# Reviewing a minibinder against a Bacteroides stercoris AraC/XylS-type domain

A helical tyrosine, touched by both the first and third helices of the starting binder, is the landmark of this site. It belongs to the target, an HTH araC/xylS-type domain-containing protein from Bacteroides stercoris.

Target sequence: MKSSIENIYKLKVNQIIDYIKFNLHQPLQLNVIADIVNMSQRQLLCMMSSVLNEPLYPYVARQHVERSVLYMQTEDMSLQNLIGLVGYDNP

Starting minibinder, 94 residues: EEEEEEEEARKYYEETLKEIREAFHESADILYKAIKKKSGKPISFEEFVKELDEIFDEEVKEREDVPPEEINEALLQIITEVVVKIILRFLGKN

Here is the predicted structure of the unmutated complex.
């Protein structure tokens, strides 16, 4: 039964998704992500594309947009704080 | 042989940039509405998309000579810079 291999991939994908969502405030580094899940960058990209049903980078782009929209809907959010939450420290 | 690897990396980079631009265009409406509402200004969608494409083109041009081993980092940087700069373009100064 190959469910244990599929479960390992699903766990790794969930780790990567969580990492991306919680780290939009800093430069994302593919090598760091690959190390977290003990995969090569190529294996990582292939796995993410399969599980997401889209390539990784378009997914990341949409996460940045959606998070930005959420923060813009928050009253009293300063522009400086908004930029810090959805981008890296590049004022 | 090394030239073939570099050409494949360049194709990957350009195809992925096209996919990223498409993702930004697919999300442009929700981003536009949020920016327009927060700015309180009469921004047209056509002007918003024009600025988005201009920013995207600028970020790509800054990284047009990226070596193959840095492509994935460059792609992530472009995504972040485009989002940051479009927000600043319309909300940064009155």

All structures and binding outcomes here are computed, and none has been measured. In each step a script makes swaps in the baseline, the best binder so far. Swapped residues are always the binder's, and the partners they touch are the target's.

## Step 1: Positions 16 and 83

Threonine 16 to isoleucine alters a helix 1 contact with Tyr57, and valine 83 to tyrosine a helix 3 contact with His64. Provided both are present, the binder's hold is predicted to loosen, so neither is kept. Tyr83 adds Val65, Val86 and a hydrogen bond to Ser68, but contacts with target Gln29, Pro58 and Met72 are lost elsewhere. The large ring may shift the binder.

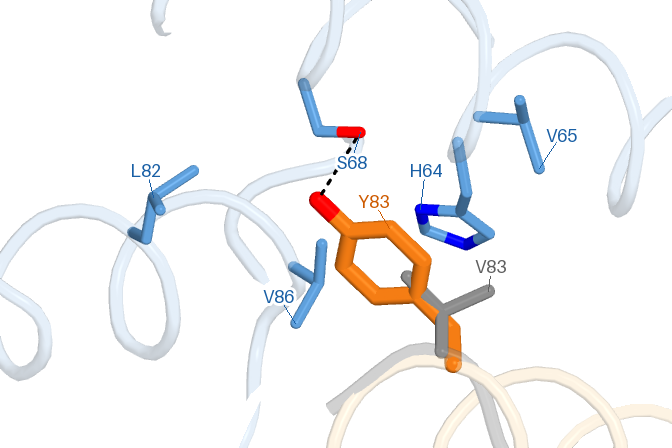
Valine 83 to tyrosine, old side chain gray and new orange, with target His64, Val65, Ser68 and Val86 in blue. These views use one predicted model apiece and draw its polar contacts as dashes; the description keeps to bonds found in a majority of the models.

## Step 2: Positions 23 and 88

Alanine 23 to serine sits against Pro58, and leucine 88 to tryptophan against Leu79 and Ile83. Taken together, the swaps appear binding-neutral in the model, and the baseline stays. Ser23 hydrogen-bonds to the Pro58 backbone, perhaps only repaying the cost of shedding water. Trp88 finds no new partner.

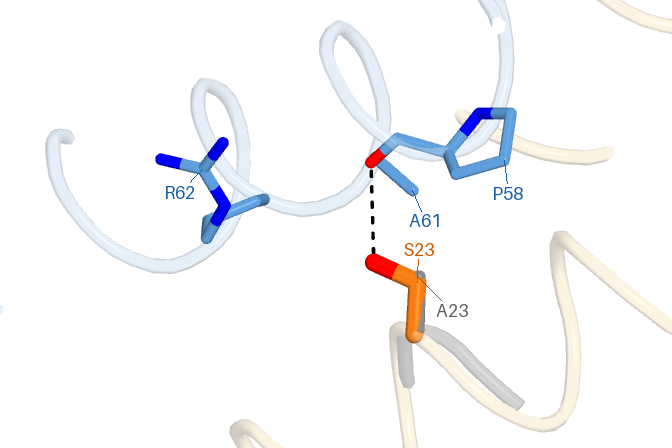
Alanine 23 to serine, with target Pro58, Ala61 and Arg62.

## Step 3: Positions 26 and 88

Glutamate 26 to glycine removes a side chain that grazes Arg62, while leucine 88 to phenylalanine faces Leu79 and Ile83. In silico, affinity is on par with the baseline, which stands. Gly26 has no lasting contact, and Phe88 keeps leucine's partners. An aromatic ring again seems to add little here.

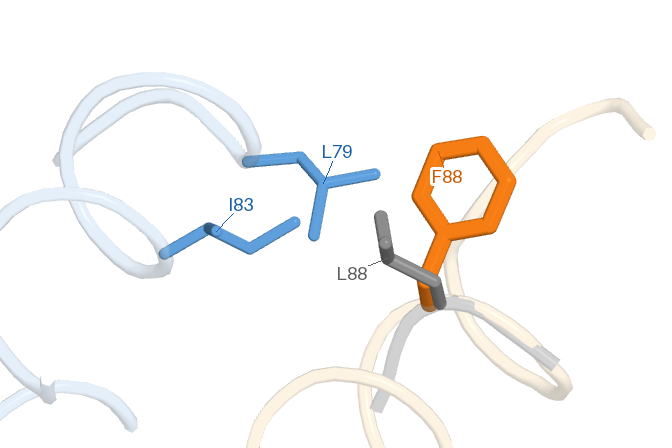
Leucine 88 to phenylalanine, with target Leu79 and Ile83.

## Step 4: Positions 27 and 76

Serine 27 to threonine lies on Val65, and leucine 76 to phenylalanine on Leu28, Gln29 and Tyr57. If we introduce both, we see tighter predicted binding, and this becomes the baseline. Thr27 adds Arg62, while Phe76 also reaches Leu30 and Val60. The ring plausibly fills this hydrophobic pocket better, though either swap could contribute.

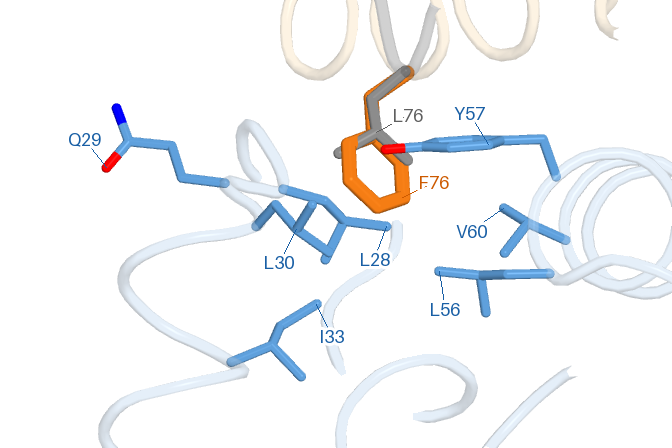
Leucine 76 to phenylalanine, with target Leu28, Leu30, Tyr57 and Val60.

## Step 5: Positions 31 and 75

Leucine 31 to valine shortens a side chain on Val65, and leucine 75 to lysine puts a charge by Tyr57. Compared with the baseline, the pair produces equivalent computed binding and is set aside. Both contacts survive, with lysine's hydrocarbon stem probably standing in for leucine.

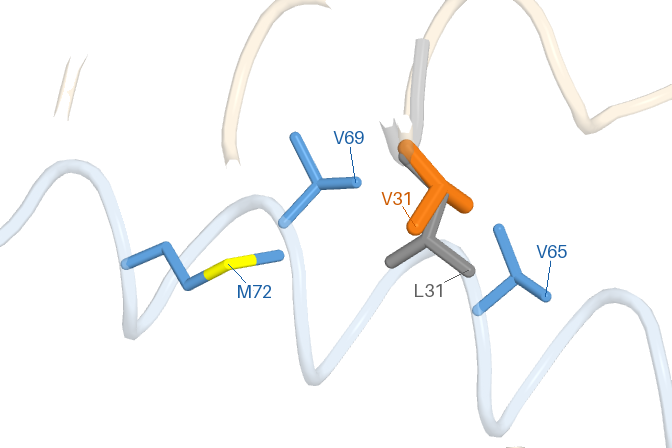
Leucine 31 to valine, with target Val65, Val69 and Met72.

## Step 6: Positions 12 and 19

Tyrosine 12 to valine removes a ring that brushes Leu45 and Tyr57, and glutamate 19 to phenylalanine sits over Pro55 and Pro58. The swaps spare predicted affinity but are not adopted. Val12 has no stable partner and Phe19 meets the same prolines, suggesting that both positions are tolerant.

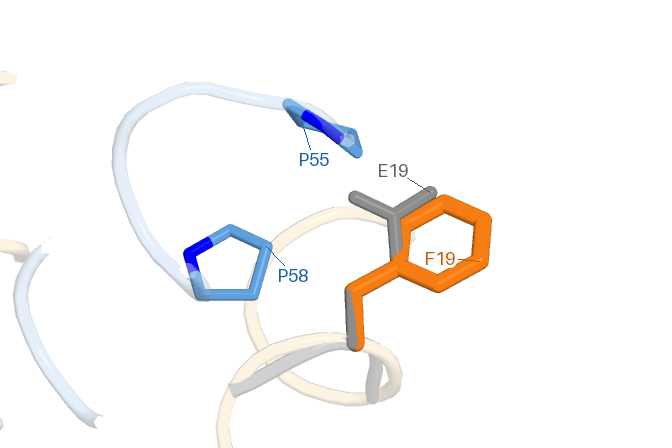
Glutamate 19 to phenylalanine, with target Pro55 and Pro58.

## Step 7: Positions 19 and 24

Glutamate 19 to phenylalanine returns at those prolines, alongside phenylalanine 24 to isoleucine at Ala61 and Val65. With both present, the binder's grip is expected to hold, leaving the baseline unchanged. Ile24 keeps Ala61 but loses Val65, which neighboring binder residues may cover well enough.

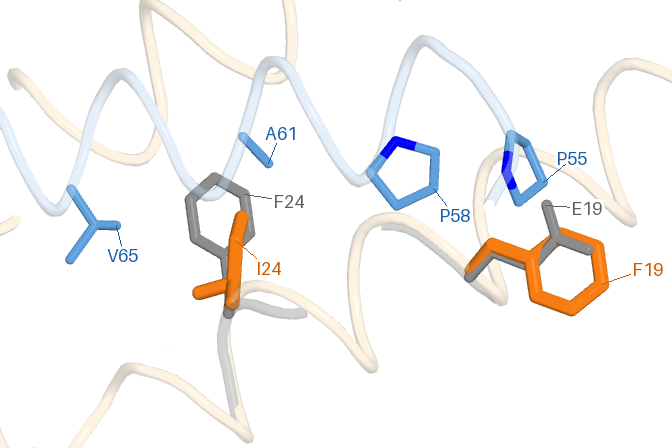
Glutamate 19 to phenylalanine and phenylalanine 24 to isoleucine, with target Pro55, Pro58, Ala61 and Val65.

## Step 8: Positions 72 and 87

Asparagine 72 to proline replaces a residue that touches Leu30 and hydrogen-bonds to Tyr57. Isoleucine 87 to leucine sits against Met72, Leu82 and Ile83. Taken as a pair, they appear to favor binding in the model and are carried forward. Pro72 keeps Leu30 and bonds to Tyr57 through its own backbone, while Leu87 gives up Ile83. Proline may stiffen this part of helix 3, although its effect is not isolated.

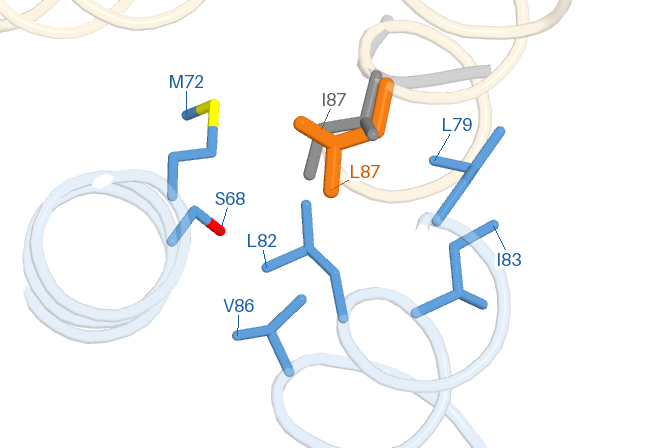
Isoleucine 87 to leucine, with target Met72, Leu82 and Ile83.

## Step 9: Positions 73 and 91

Glutamate 73 to glycine replaces a residue hydrogen-bonded to the Leu30 backbone, and leucine 91 to valine shortens one on Leu79. In silico, affinity declines relative to the baseline, and both are dropped. Val91 still reaches Leu79, but Gly73 makes no lasting contact. The lost bond could matter, as could the lower helix propensity of both newcomers.

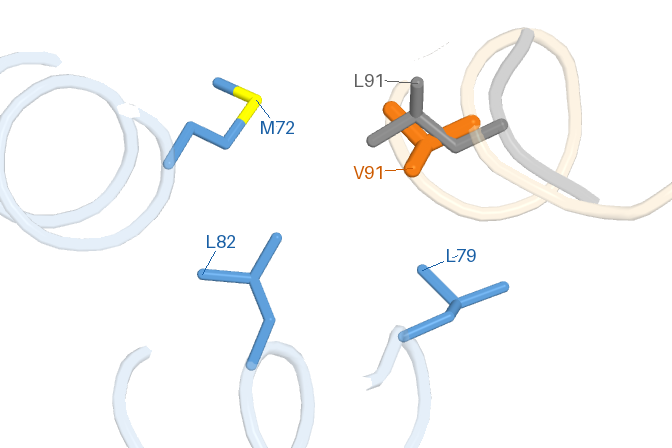
Leucine 91 to valine, with target Met72, Leu79 and Leu82.

## Step 10: Positions 16 and 20

Threonine 16 to isoleucine and isoleucine 20 to phenylalanine both enlarge residues resting on Tyr57. If we introduce them, we see much looser predicted binding, so the baseline stays. Phe20 adds Pro58, but target Arg62 loses its contact with binder Ala23 and its salt bridge with binder Glu26. Crowding over Tyr57 may displace helix 1.

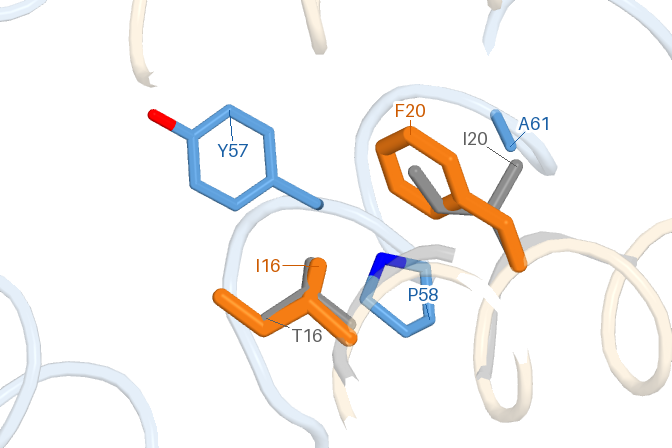
Isoleucine 20 to phenylalanine and threonine 16 to isoleucine, with target Tyr57, Pro58 and Ala61.

## Step 11: Positions 1 and 31

Glutamate 1 to serine lies off the interface, and leucine 31 to phenylalanine rests on Val65. Compared with the baseline, they produce tighter computed binding, and both are kept. Phe31 now spans Val65 and Met72, while Ser1 still has no steady partner. The ring is the likelier cause, since aromatic faces pack well against methionine, but it is not tested alone.

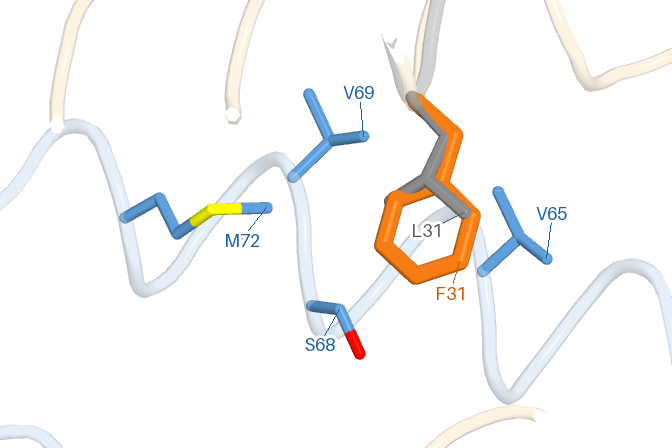
Leucine 31 to phenylalanine, with target Val65, Ser68, Val69 and Met72.

## Step 12: Positions 26 and 72

Glutamate 26 to serine replaces the salt-bridge partner of Arg62, and proline 72 to isoleucine a residue engaging Leu30 and Tyr57. The swaps compromise predicted affinity and are discarded. Ser26 only skims Arg62, and Ile72 keeps Leu30 without the backbone bond to Tyr57. Either lost polar interaction could be responsible.

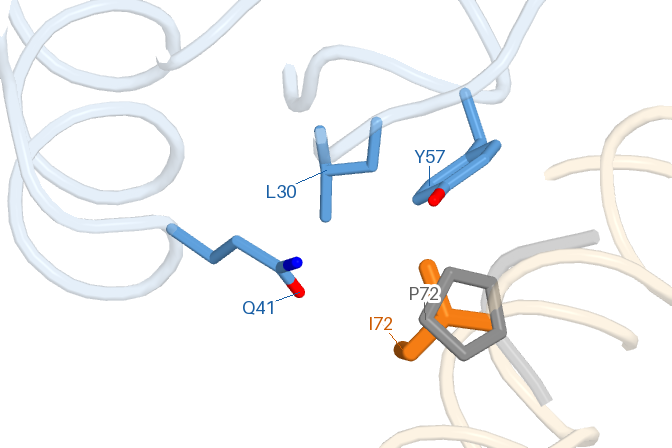
Proline 72 to isoleucine, with target Leu30, Gln41 and Tyr57.

## Step 13: Positions 34 and 73

Alanine 34 to valine sits against Val69 and Met72, while glutamate 73 to arginine reverses a charge at the fringe of Leu28 and Gln29. Provided both are present, the modeled hold loosens sharply, and neither is kept. Val34 trades Val69 for target Gln73, binder Arg73 has no stable contact, and hydrogen bonds to target Tyr57 and Met77 disappear. Losses so far apart suggest that the whole binder shifts.

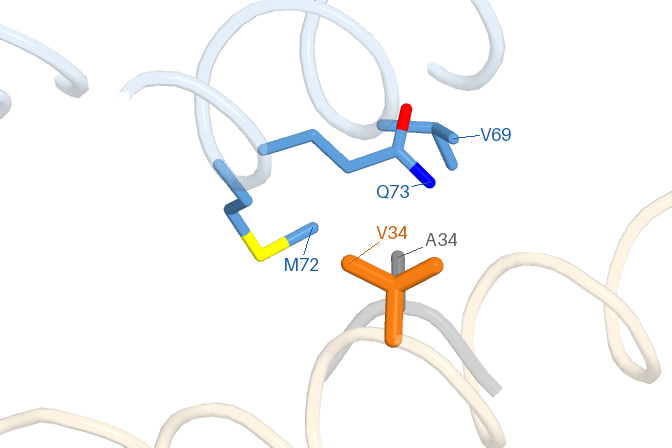
Alanine 34 to valine, with target Val69, Met72 and Gln73.

## Step 14: Positions 73 and 76

Glutamate 73 to asparagine, at that same fringe, accompanies phenylalanine 76 to leucine in the pocket between Leu28 and Val60. Together they appear to strongly disfavor binding in the model, and the baseline stands. Asn73 touches Gln29 and bonds to the Leu30 backbone, while Leu76 keeps all the ring's partners. The contacts do not explain the drop, though leucine may fill the space less fully.

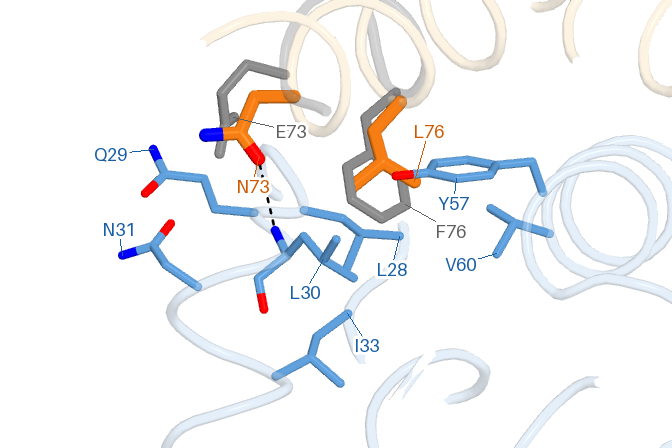
Phenylalanine 76 to leucine and glutamate 73 to asparagine, with target Leu28, Gln29, Leu30 and Tyr57.

## Step 15: Positions 19 and 72

Glutamate 19 to glutamine neutralizes a residue on Pro58, and proline 72 to glycine removes the ring beside Leu30 and Tyr57. In silico, affinity falls below the baseline, which is retained. Gln19 keeps Pro58, while Gly72 keeps the Tyr57 bond but loses Leu30. Lost packing and a more flexible backbone are plausible causes.

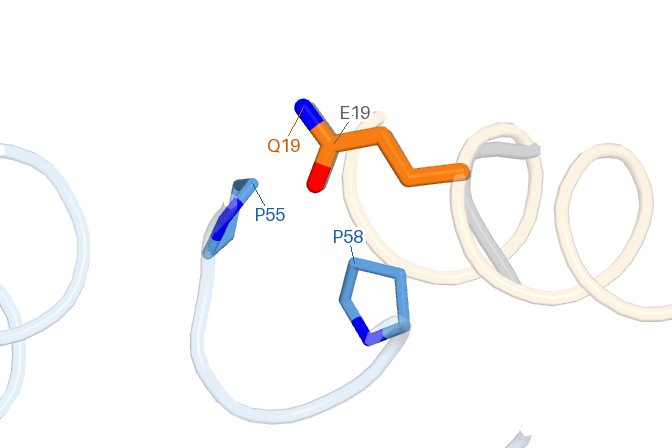
Glutamate 19 to glutamine, with target Pro55 and Pro58.

## Step 16: Positions 30 and 81

Isoleucine 30 to threonine lies on Val65 and Val69, and glutamate 81 to arginine replaces a hydrogen-bond partner of Tyr88. If we introduce both, predicted binding is steady, and the baseline stays. Thr30 keeps only Val69 and Arg81 disengages. The Tyr88 bond seems dispensable, perhaps because water can replace it.

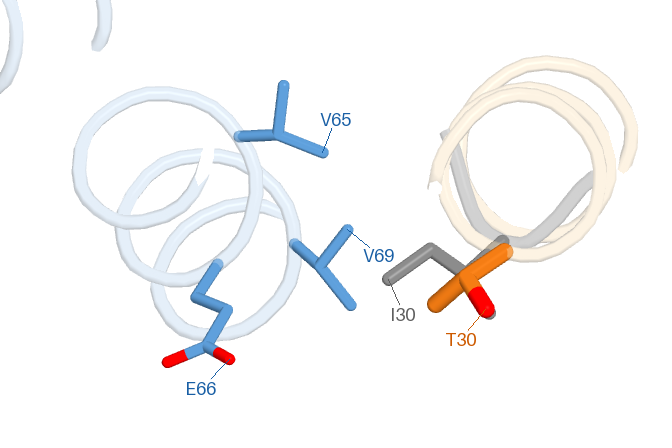
Isoleucine 30 to threonine, with target Val65, Glu66 and Val69.

## Step 17: Positions 76 and 87

Phenylalanine 76 to leucine revisits the pocket by Leu30 and Tyr57, now with leucine 87 to isoleucine at Met72 and Leu82. Against the baseline, these reversions produce much looser computed binding and are rejected. Leu76 loses Leu30, Ile87 trades Met72 for Ile83, and binder Pro72 loses its Tyr57 bond. A second large drop with Leu76 points toward the missing ring.

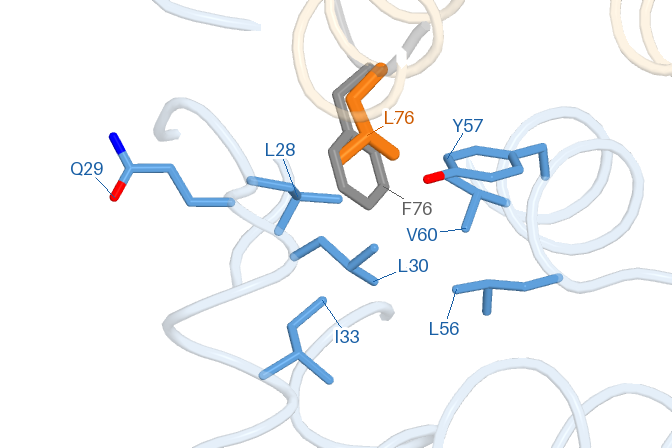
Phenylalanine 76 to leucine, with target Leu28, Leu30, Tyr57 and Val60.

## Step 18: Positions 23 and 34

Alanine 23 to methionine sits on Pro58 and Arg62, and alanine 34 to valine on Val69 and Met72. The swaps spare predicted affinity without displacing the baseline. Met23 adds Ala61 and Val34 keeps alanine's partners, while packing on target Val65 thins. Valine's tolerance here casts suspicion on Arg73 in step 13, unless Met23 is compensating.

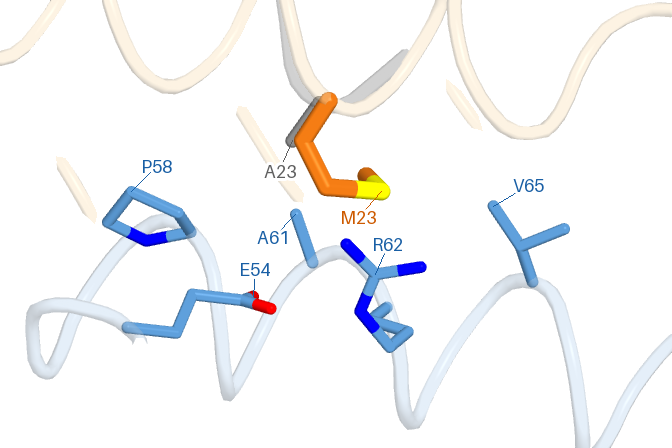
Alanine 23 to methionine, with target Pro58, Ala61 and Arg62.

## Step 19: Positions 76 and 83

Phenylalanine 76 to threonine puts a small polar residue in the pocket beside Tyr57, and valine 83 to threonine adds a hydroxyl against His64. Provided both are present, the hold is predicted to loosen, so neither is adopted. Thr83 keeps His64, but Thr76 loses Gln29, Leu30 and Val60, and binder Pro72 no longer bonds to Tyr57. An underfilled pocket is the likely reason.

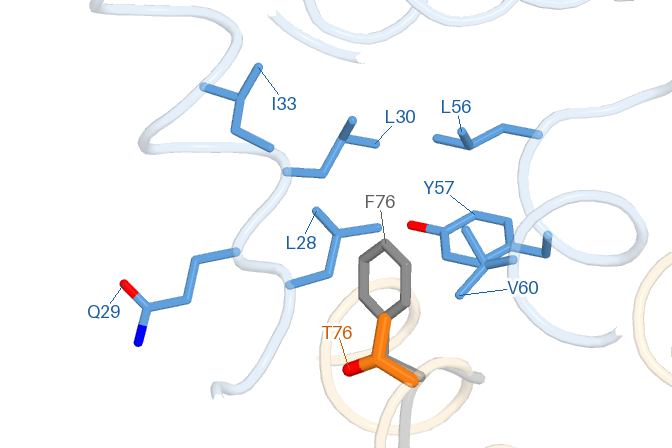
Phenylalanine 76 to threonine, with target Leu28, Leu30, Tyr57 and Val60.

## What this target wants

The best design is the baseline from step 11, with a confidently modeled interface and far better predicted binding than the start. It carries Ser1, Thr27, Phe31, Pro72, Phe76 and Leu87.

Final sequence: SEEEEEEEARKYYEETLKEIREAFHETADIFYKAIKKKSGKPISFEEFVKELDEIFDEEVKEREDVPPEEIPEALFQIITEVVVKILLRFLGKN

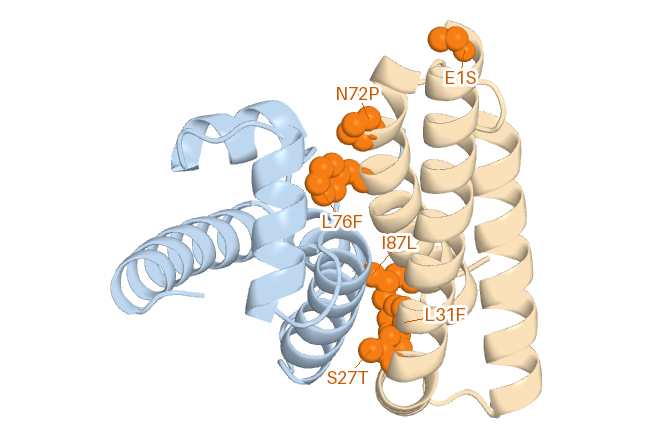
The final complex, target pale blue and binder pale orange, with side chains that differ from the start as orange spheres.

On binder helix 3, the predictions most consistently favor phenylalanine at 76, filling the pocket formed by target Leu28, Gln29, Leu30, Tyr57 and Val60. They also favor proline at 72, which combines packing on target Leu30 with a backbone bond to Tyr57. Aliphatic residues at binder 79, 83, 84, 87, 88 and 91 continue the interface past target His64 to Leu79 and Ile83.

On helix 1, they favor phenylalanine at 31 across target Val65 and Met72, threonine at 27 on Val65 and, more tentatively, glutamate at 26 opposite Arg62. Binder positions 19, 23, 81 and 88 appear permissive.

The predictions argue against extra bulk at binder 16, 20 and 83, smaller residues at 76, and replacing Pro72 or Glu73. Because every swap comes paired with another, each of these preferences remains an inference.